Biochemist: The lysine that carries biotin sits in the site we are looking at, on the bacterial biotin carboxyl carrier protein of acetyl-CoA carboxylase.

The target is: MDIQKIEQILNLIEKTNFIEVEIEEAGLRIKARRANSLAAPRSEIKPESGVKAAAKDIISETDNCFITRSPLVGTFYRAPSPNAPPFVEVGDVVKKGQVLCIIEAMKLMNEVEAEVDGKIVSIFVENAQPVEYGEPLFLIQKS

The starting nanobody is: QVQLVESGGGLVQPGRSLRLSCAASGYTVSEWPNAWYRQAPGKQRELVASIYVSGSTDYADSVKGRFTISRDNGKNTVYLQMNSLKPEDTAVYYCNVEFTDYWGQGTQVTVSS

Predicted complex (target, then binder):
């Protein structure tokens, strides 16, 4: 997917009245939501004690692993709000389409979903950390 | 537990300035987007200004050039500097952790001659 094309689309969407938009190309799906659309009175937060990801996981090259990479330049968030439990933790089993994180780019919150079924082996990035296009975010052991 | 406490509101004459403060606890203001909203009597709550982790800001058209959102990471506080106040700016101003249900109690700003 061409990052310049993504940036152009996001800029056009920012100038519109749409609250939420989903774009899919070449097997990559990006769902973007406007910041002010979250002024609703309630959000659902699971009471799950998040433990900081363990020290650097050993990255091994295996046939059965998938690396989730950032589709955008932006800011990485592990949770939908500061006190919410993270979308996923190391050791969690995820399904294709499950939200793993948010990348805030161009004043929009972009949900990044799992592209495969599997287990989270590593999380390479800390919450609120800037990320680049293509930067590794998660290592998933495929199931 | 996230808490937001606004202060700095009051009664002022048109053309004057106020600075609103939002003291935050339970999270770090530099690590999440923060916003100011306002609600005038009989109107829906509207976004006034946002500040993002990158330091990028966004403003409602009605306040551009007059209002400035900022933060002080050492004090864990978000500010709204409001210059050249107009009667139309009269509202309750709320601090919000963007993308969440965390709101302050609100502070009244009244601009009247």
């Amino acid at each position: 997917m061409d990052i310049q094309k993504i940036e152009q689309i996001l800029n056009l969407i920012e100038k519109t009245n749409f609250i939420e938009v989903e774009i899919e190309e070449a097997g990559l799906r990006i769902k973007a939501r406007r910041a002010n659309s979250l002024a609703a009175p309630r959000s659902e937060i699971k009471p799950e004690s998040g433990v900081k990801a363990a020290a650097k996981d050993i990255i091994s090259e295996t046939d059965n692993c998938f690396i989730t990479r950032s589709p955008l330049v932006g800011t990485f968030y592990r949770a939908p709000s500061p006190n919410a439990p993270p979308f996923v933790e190391v050791g969690d089993v995820v399904k294709k389409g499950q939200v793993l994180c948010i990348i805030e780019a161009m004043k929009l919150m972009n949900e990044v979903e799992a592209e495969v079924d599997g287990k989270i082996v590593s999380i390479f990035v800390e919450n609120a950390q800037p990320v680049e296009y293509g930067e590794p975010l998660f290592l998933i052991q495929k199931s | 537990q996230v808490q937001l406490v606004e202060s700095g509101g009051g009664l002022v004459q048109p053309g004057r300035s106020l600075r609103l403060s939002c003291a935050a606890s339970g999270y770090t203001v530099s690590e999440w987007p923060n916003a100011w909203y306002r609600q005038a009597p009989g109107k829906q709550r509207e976004l006034v200004a946002s500040i993002y982790v990158s330091g990028s800001t966004d403003y409602a058209d009605s306040v551009k050039g007059r209002f400035t959102i900022s933060r002080d990471n050492g004090k864990n506080t978000v500010y709204l500097q409001m210059n050249s106040l107009k009667p139309e700016d009269t509202a309750v101003y709320y601090c919000n952790v963007e993308f969440t249900d965390y709101w302050g109690q609100g502070t009244q700003v009244t601009v009247s001659s």

How do they meet?

Structural biologist: Every structure and binding verdict here comes from computation, not experiment. Numbering sequentially along each chain, the binder's CDR1 loop lies against target Tyr77 and Pro80 to Pro82, CDR2 reaches that lysine, Lys107, and CDR3 touches target Ser81, Pro82 and Met109. This design is our first baseline.

Biochemist: How do the binder edits Trp32→Tyr and Asp58→Tyr change binding?

Structural biologist: They erode predicted binding. Trp32 covers target Tyr77 and Pro80 to Pro82, while Asp58 forms a salt bridge with target Lys107. The candidate has no reliable pose, so the smaller ring and lost charge are only suspects.

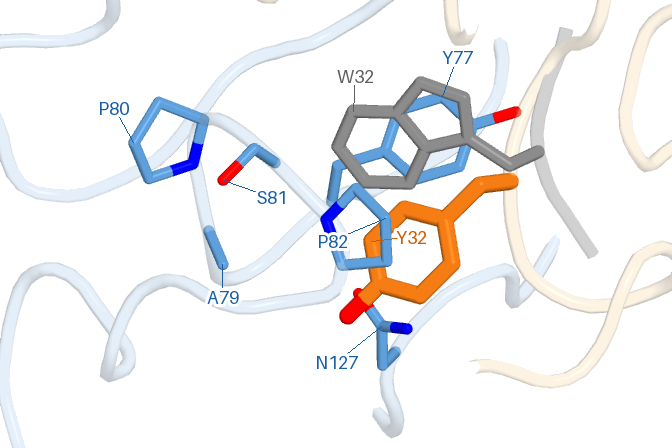
Trp32→Tyr beside target Tyr77 and Pro82, with the old side chain gray, the new one orange and target residues blue. Only one of the repeated predictions is pictured each time, with dashes for its possible hydrogen bonds; some don't hold up in repeat predictions, and the text doesn't count them.

Biochemist: How does Trp32→Met with Phe99→Met compare with the baseline?

Structural biologist: Its predicted affinity falls short. Flexible chains replace both Trp32's broad ring and the ring resting on target Ala35 and Met109. Where they settle is uncertain.

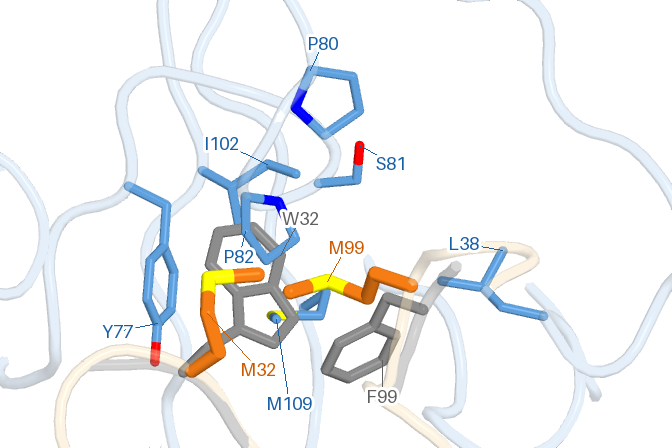
Trp32→Met and Phe99→Met, overlaid on the baseline pose near target Tyr77 and Met109.

Biochemist: I only want improvements. Do Trp32→Glu, Val53→Tyr and Phe99→Leu qualify?

Structural biologist: They don't; expected binding goes down, with no clear placement. Glutamate may suit the target's prolines poorly, and tyrosine may crowd target Thr75 and Tyr77, where Val53 sits.

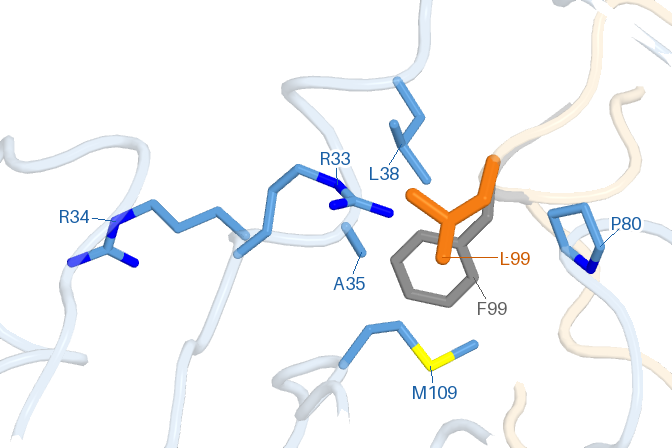
Phe99→Leu, overlaid on the baseline pose near target Ala35 and Met109.

Biochemist: What do Phe99→Leu and Asp101→Phe do?

Structural biologist: They weaken modelled binding. Of these CDR3 residues, only Phe99 steadily touches the target, but without a dependable new pose I cannot apportion blame.

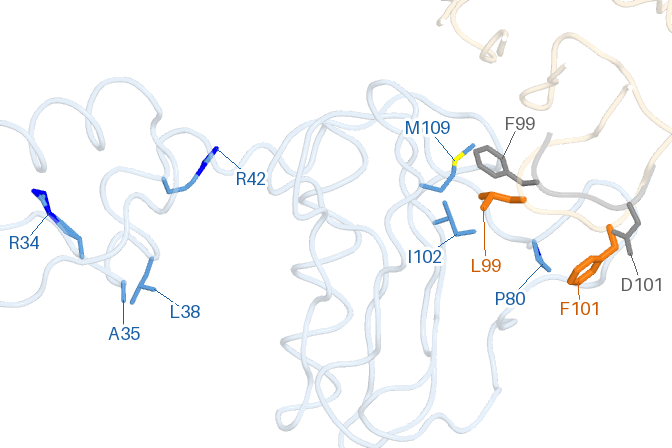
Phe99→Leu and Asp101→Phe, with target Ala35, Leu38 and Met109.

Biochemist: How does Glu31→Leu with Thr100→Tyr measure up?

Structural biologist: It trails the baseline in predicted affinity. Glu31 lies against target Ala128, and Thr100 against target Ser81. Greasier or bulkier groups may fit poorly there, though their contacts are unresolved.

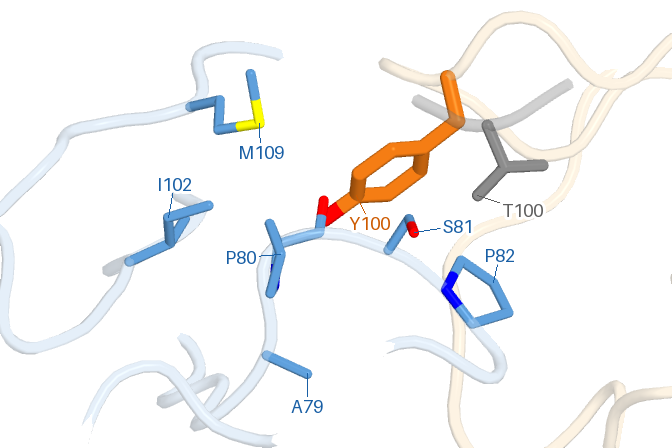
Thr100→Tyr, with target Pro80, Ser81 and Pro82.

Biochemist: Do Trp32→Tyr, Val97→Leu and Asp101→Leu make the cut?

Structural biologist: No, computed binding drops. Trp32 and Val97 both touch target Pro82, so reshaping them could spoil that fit. No trustworthy pose confirms it.

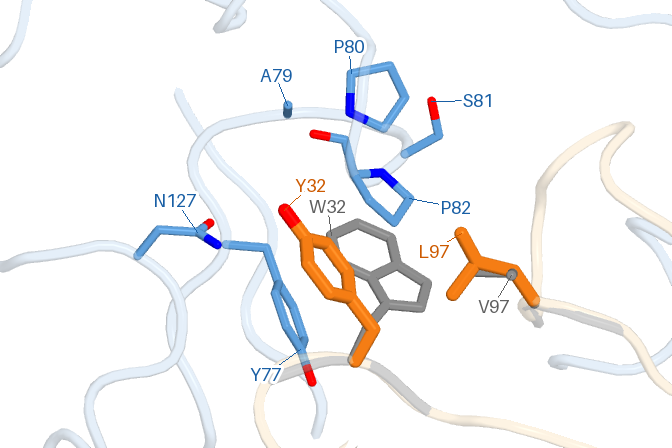
Trp32→Tyr and Val97→Leu, overlaid on the baseline pose near target Tyr77 and Pro82.

Biochemist: What is the effect of Tyr52→Val, Ser56→Ala and Asp101→Asn?

Structural biologist: Predicted binding declines, and the placement is unclear. Only Tyr52 has steady contacts beforehand, with target Glu104 and Lys107. Valine may be too short to lie along those side chains.

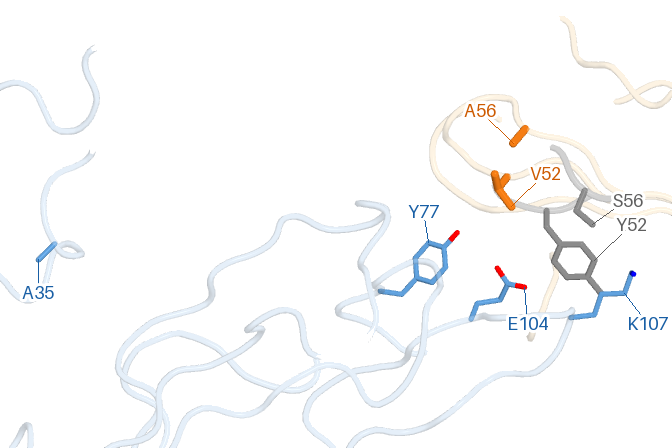
Tyr52→Val and Ser56→Ala, with target Glu104 and Lys107.

Biochemist: Where does Val53→Phe with Asp58→Tyr stand?

Structural biologist: Below the baseline in expected affinity. It adds bulk beside target Thr75 and Tyr77 and removes the charge pairing with target Lys107. Either could hurt; the pose is too uncertain to tell.

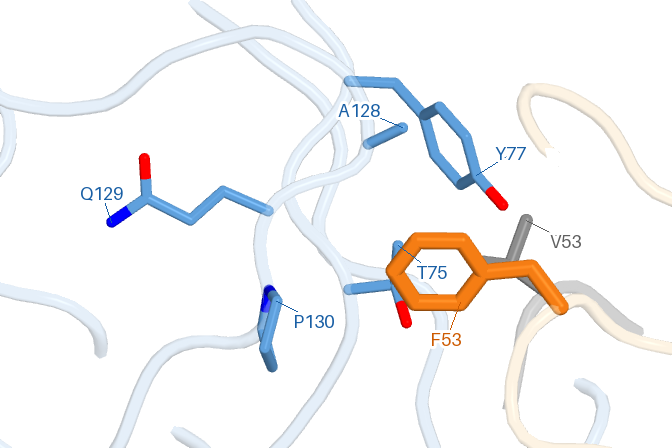
Val53→Phe, overlaid on the baseline pose near target Thr75 and Tyr77.

Biochemist: Do Thr28→Ala, Val53→Ala and Tyr102→Ser qualify?

Structural biologist: They do; predicted binding goes up, making this the baseline. Ala53 only grazes target Thr75 and Tyr77, Ser102 brushes target Asn83, and position 28 still has no steady contact. The binder shifts, and its Glu31 backbone gains a hydrogen bond to target Tyr77. Smaller side chains may permit that move, but no edit is isolated.

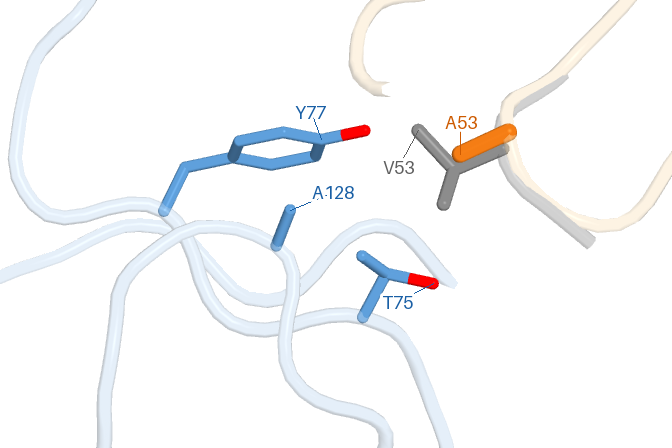
Val53→Ala, with target Thr75, Tyr77 and Ala128.

Biochemist: How do Trp32→Met, Glu98→Gln and Phe99→Glu change things?

Structural biologist: They sharply erode modelled binding, leaving no credible pose. In the baseline, Glu98 touches target Ala35 and Met109 and hydrogen-bonds to the backbone of target Asn36. Altering it along with Trp32 plausibly disturbs two patches at once.

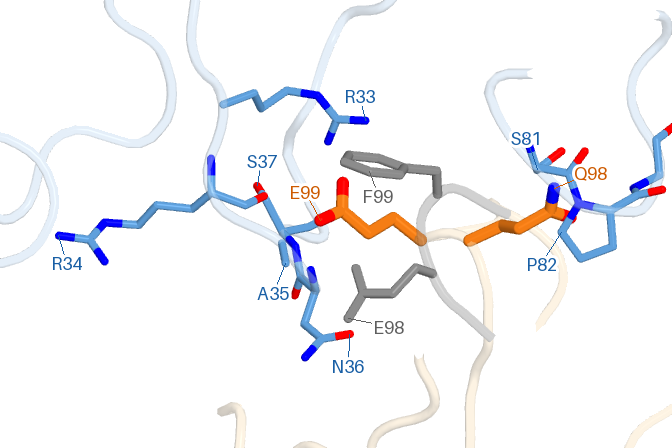
Glu98→Gln and Phe99→Glu, overlaid on the baseline pose near target Arg33, Ala35 and Asn36.

Biochemist: How does Phe99→Gln with Thr100→Asp compare?

Structural biologist: It far outperforms the baseline in predicted affinity and replaces it. Position 99 leaves target Met109 for Pro41, while position 100 trades contact with target Ser81 for a hydrogen bond to Asn83. So 99 needn't be aromatic, although either edit could drive the gain.

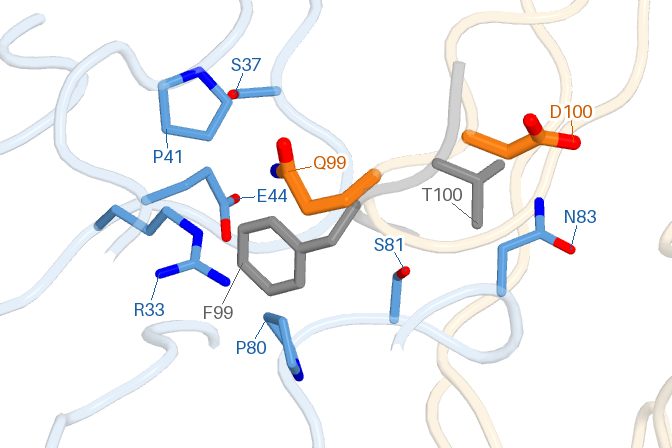
Phe99→Gln and Thr100→Asp, with target Pro41, Ser81 and Asn83.

Biochemist: Are Asn34→His and Glu98→Pro worth keeping?

Structural biologist: No, computed binding falls steeply. Position 34 loses its backbone hydrogen bond to target Asn36. Pro98 still touches target Ala35 but gives up glutamate's salt bridge to Arg33, hydrogen bond to Asn36 and contact with Met109. Binder Ala35 and Tyr37 also release Asn36, and new contacts with target Lys107 and Ser81 apparently cannot compensate.

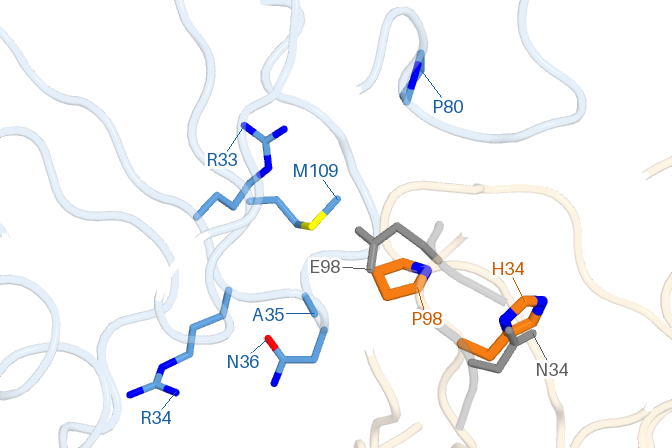
Asn34→His and Glu98→Pro, with target Arg33, Ala35 and Asn36.

Biochemist: What happens with Tyr52→Phe and Asp100→Thr?

Structural biologist: They boost predicted binding and join the baseline. Phe52 keeps the contacts with target Ala35, Glu104 and Lys107, suggesting the hydroxyl is dispensable. The restored Thr100 rests against target Pro82 and Asn83 instead of hydrogen-bonding, its methyl group perhaps suiting the proline.

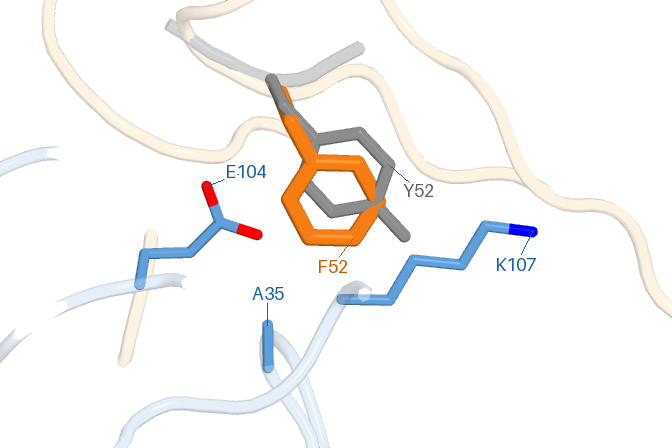
Tyr52→Phe, with target Ala35, Glu104 and Lys107.

Biochemist: How does a candidate with Thr57→Ser, Val97→Asn and Thr100→Ser fare?

Structural biologist: Its expected affinity falls far short, with no settled pose. Thr57 only skims target Lys107, but Val97 and Thr100 both meet target Pro82. I suspect that proline needs the nonpolar surface these edits remove.

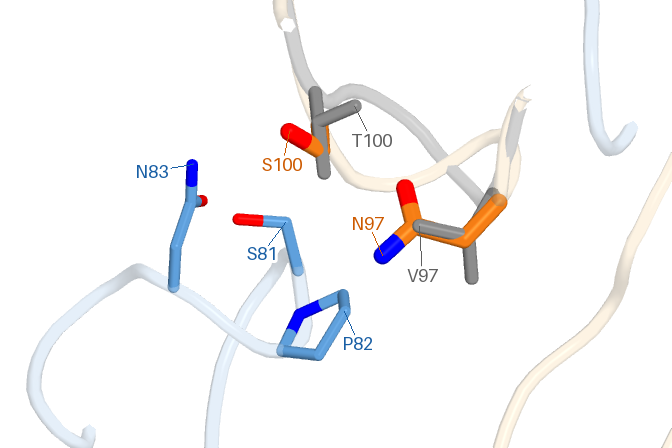
Val97→Asn and Thr100→Ser, overlaid on the baseline pose near target Pro82 and Asn83.

Biochemist: Do binder Ala35→Ser and Val97→Leu earn a place?

Structural biologist: They don't; predicted binding drops heavily. Binder positions 35 and 50 lose their hold on target Asn36. Leu97 still touches target Pro82, but Thr100 loses both Pro82 and Asn83, perhaps displaced by the longer side chain.

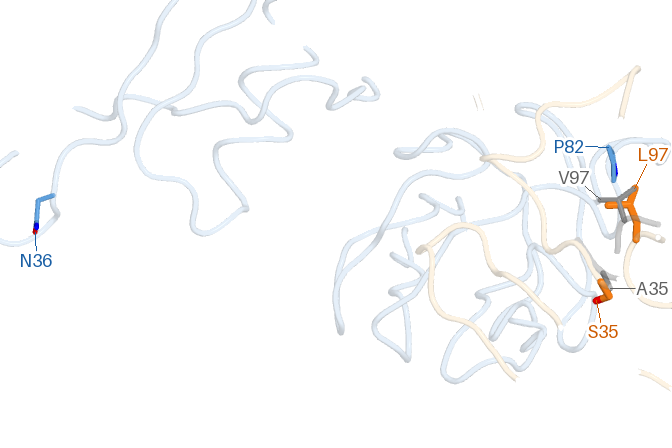
Binder Ala35→Ser and Val97→Leu, with target Asn36 and Pro82.

Biochemist: How do Asn34→Phe, Phe52→Asn and Ser102→Asp affect binding?

Structural biologist: They greatly weaken modelled binding, and the binder's position becomes uncertain. Asn34 and Ser102 only brush target Asn36 and Asn83, respectively, whereas Phe52 lies against target Ala35, Glu104 and Lys107. Asparagine probably cannot cover that patch, and a new ring at 34 may crowd target Asn36.

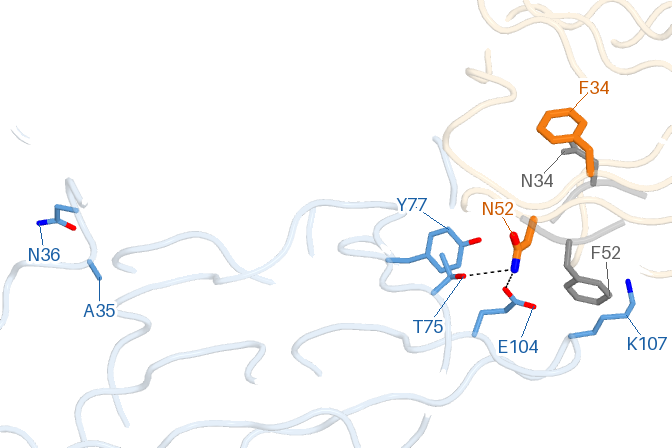
Phe52→Asn and Asn34→Phe, with target Ala35, Asn36, Glu104 and Lys107.

Biochemist: Which design comes out best overall?

Structural biologist: The one carrying Thr28→Ala, Tyr52→Phe, Val53→Ala, Phe99→Gln and Tyr102→Ser. Its predicted binding is far better than the start's, and its interface is modelled with confidence.

Its sequence is: QVQLVESGGGLVQPGRSLRLSCAASGYAVSEWPNAWYRQAPGKQRELVASIFASGSTDYADSVKGRFTISRDNGKNTVYLQMNSLKPEDTAVYYCNVEQTDSWGQGTQVTVSS

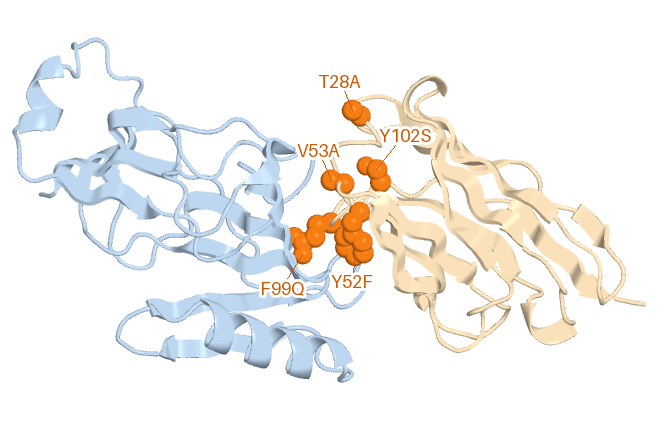
The final complex, with the target pale blue, the binder pale orange and side chains that differ from the start as orange spheres.

Biochemist: So what does this target want from a binder?

Structural biologist: The predictions favor nonpolar cover for target Tyr77 and Pro80 to Pro82: a broad Trp32, with Tyr27 and compact Val97 and Thr100 around Pro82. They favor an acidic Glu98 pairing with target Arg33, and a network around target Asn36 involving binder Glu98, Tyr37, Ser50 and a small Ala35. At target Lys107, they favor a ring at 52 and the charge of Asp58. A small residue at 53 and a neutral, polar Gln99 accompany the gains.

They disfavor candidates that replace Trp32 or Glu98, remove the ring at 52 or the charge at 58, enlarge 53, or make 97 longer or polar. Since every candidate combines edits, each single-position preference remains an inference.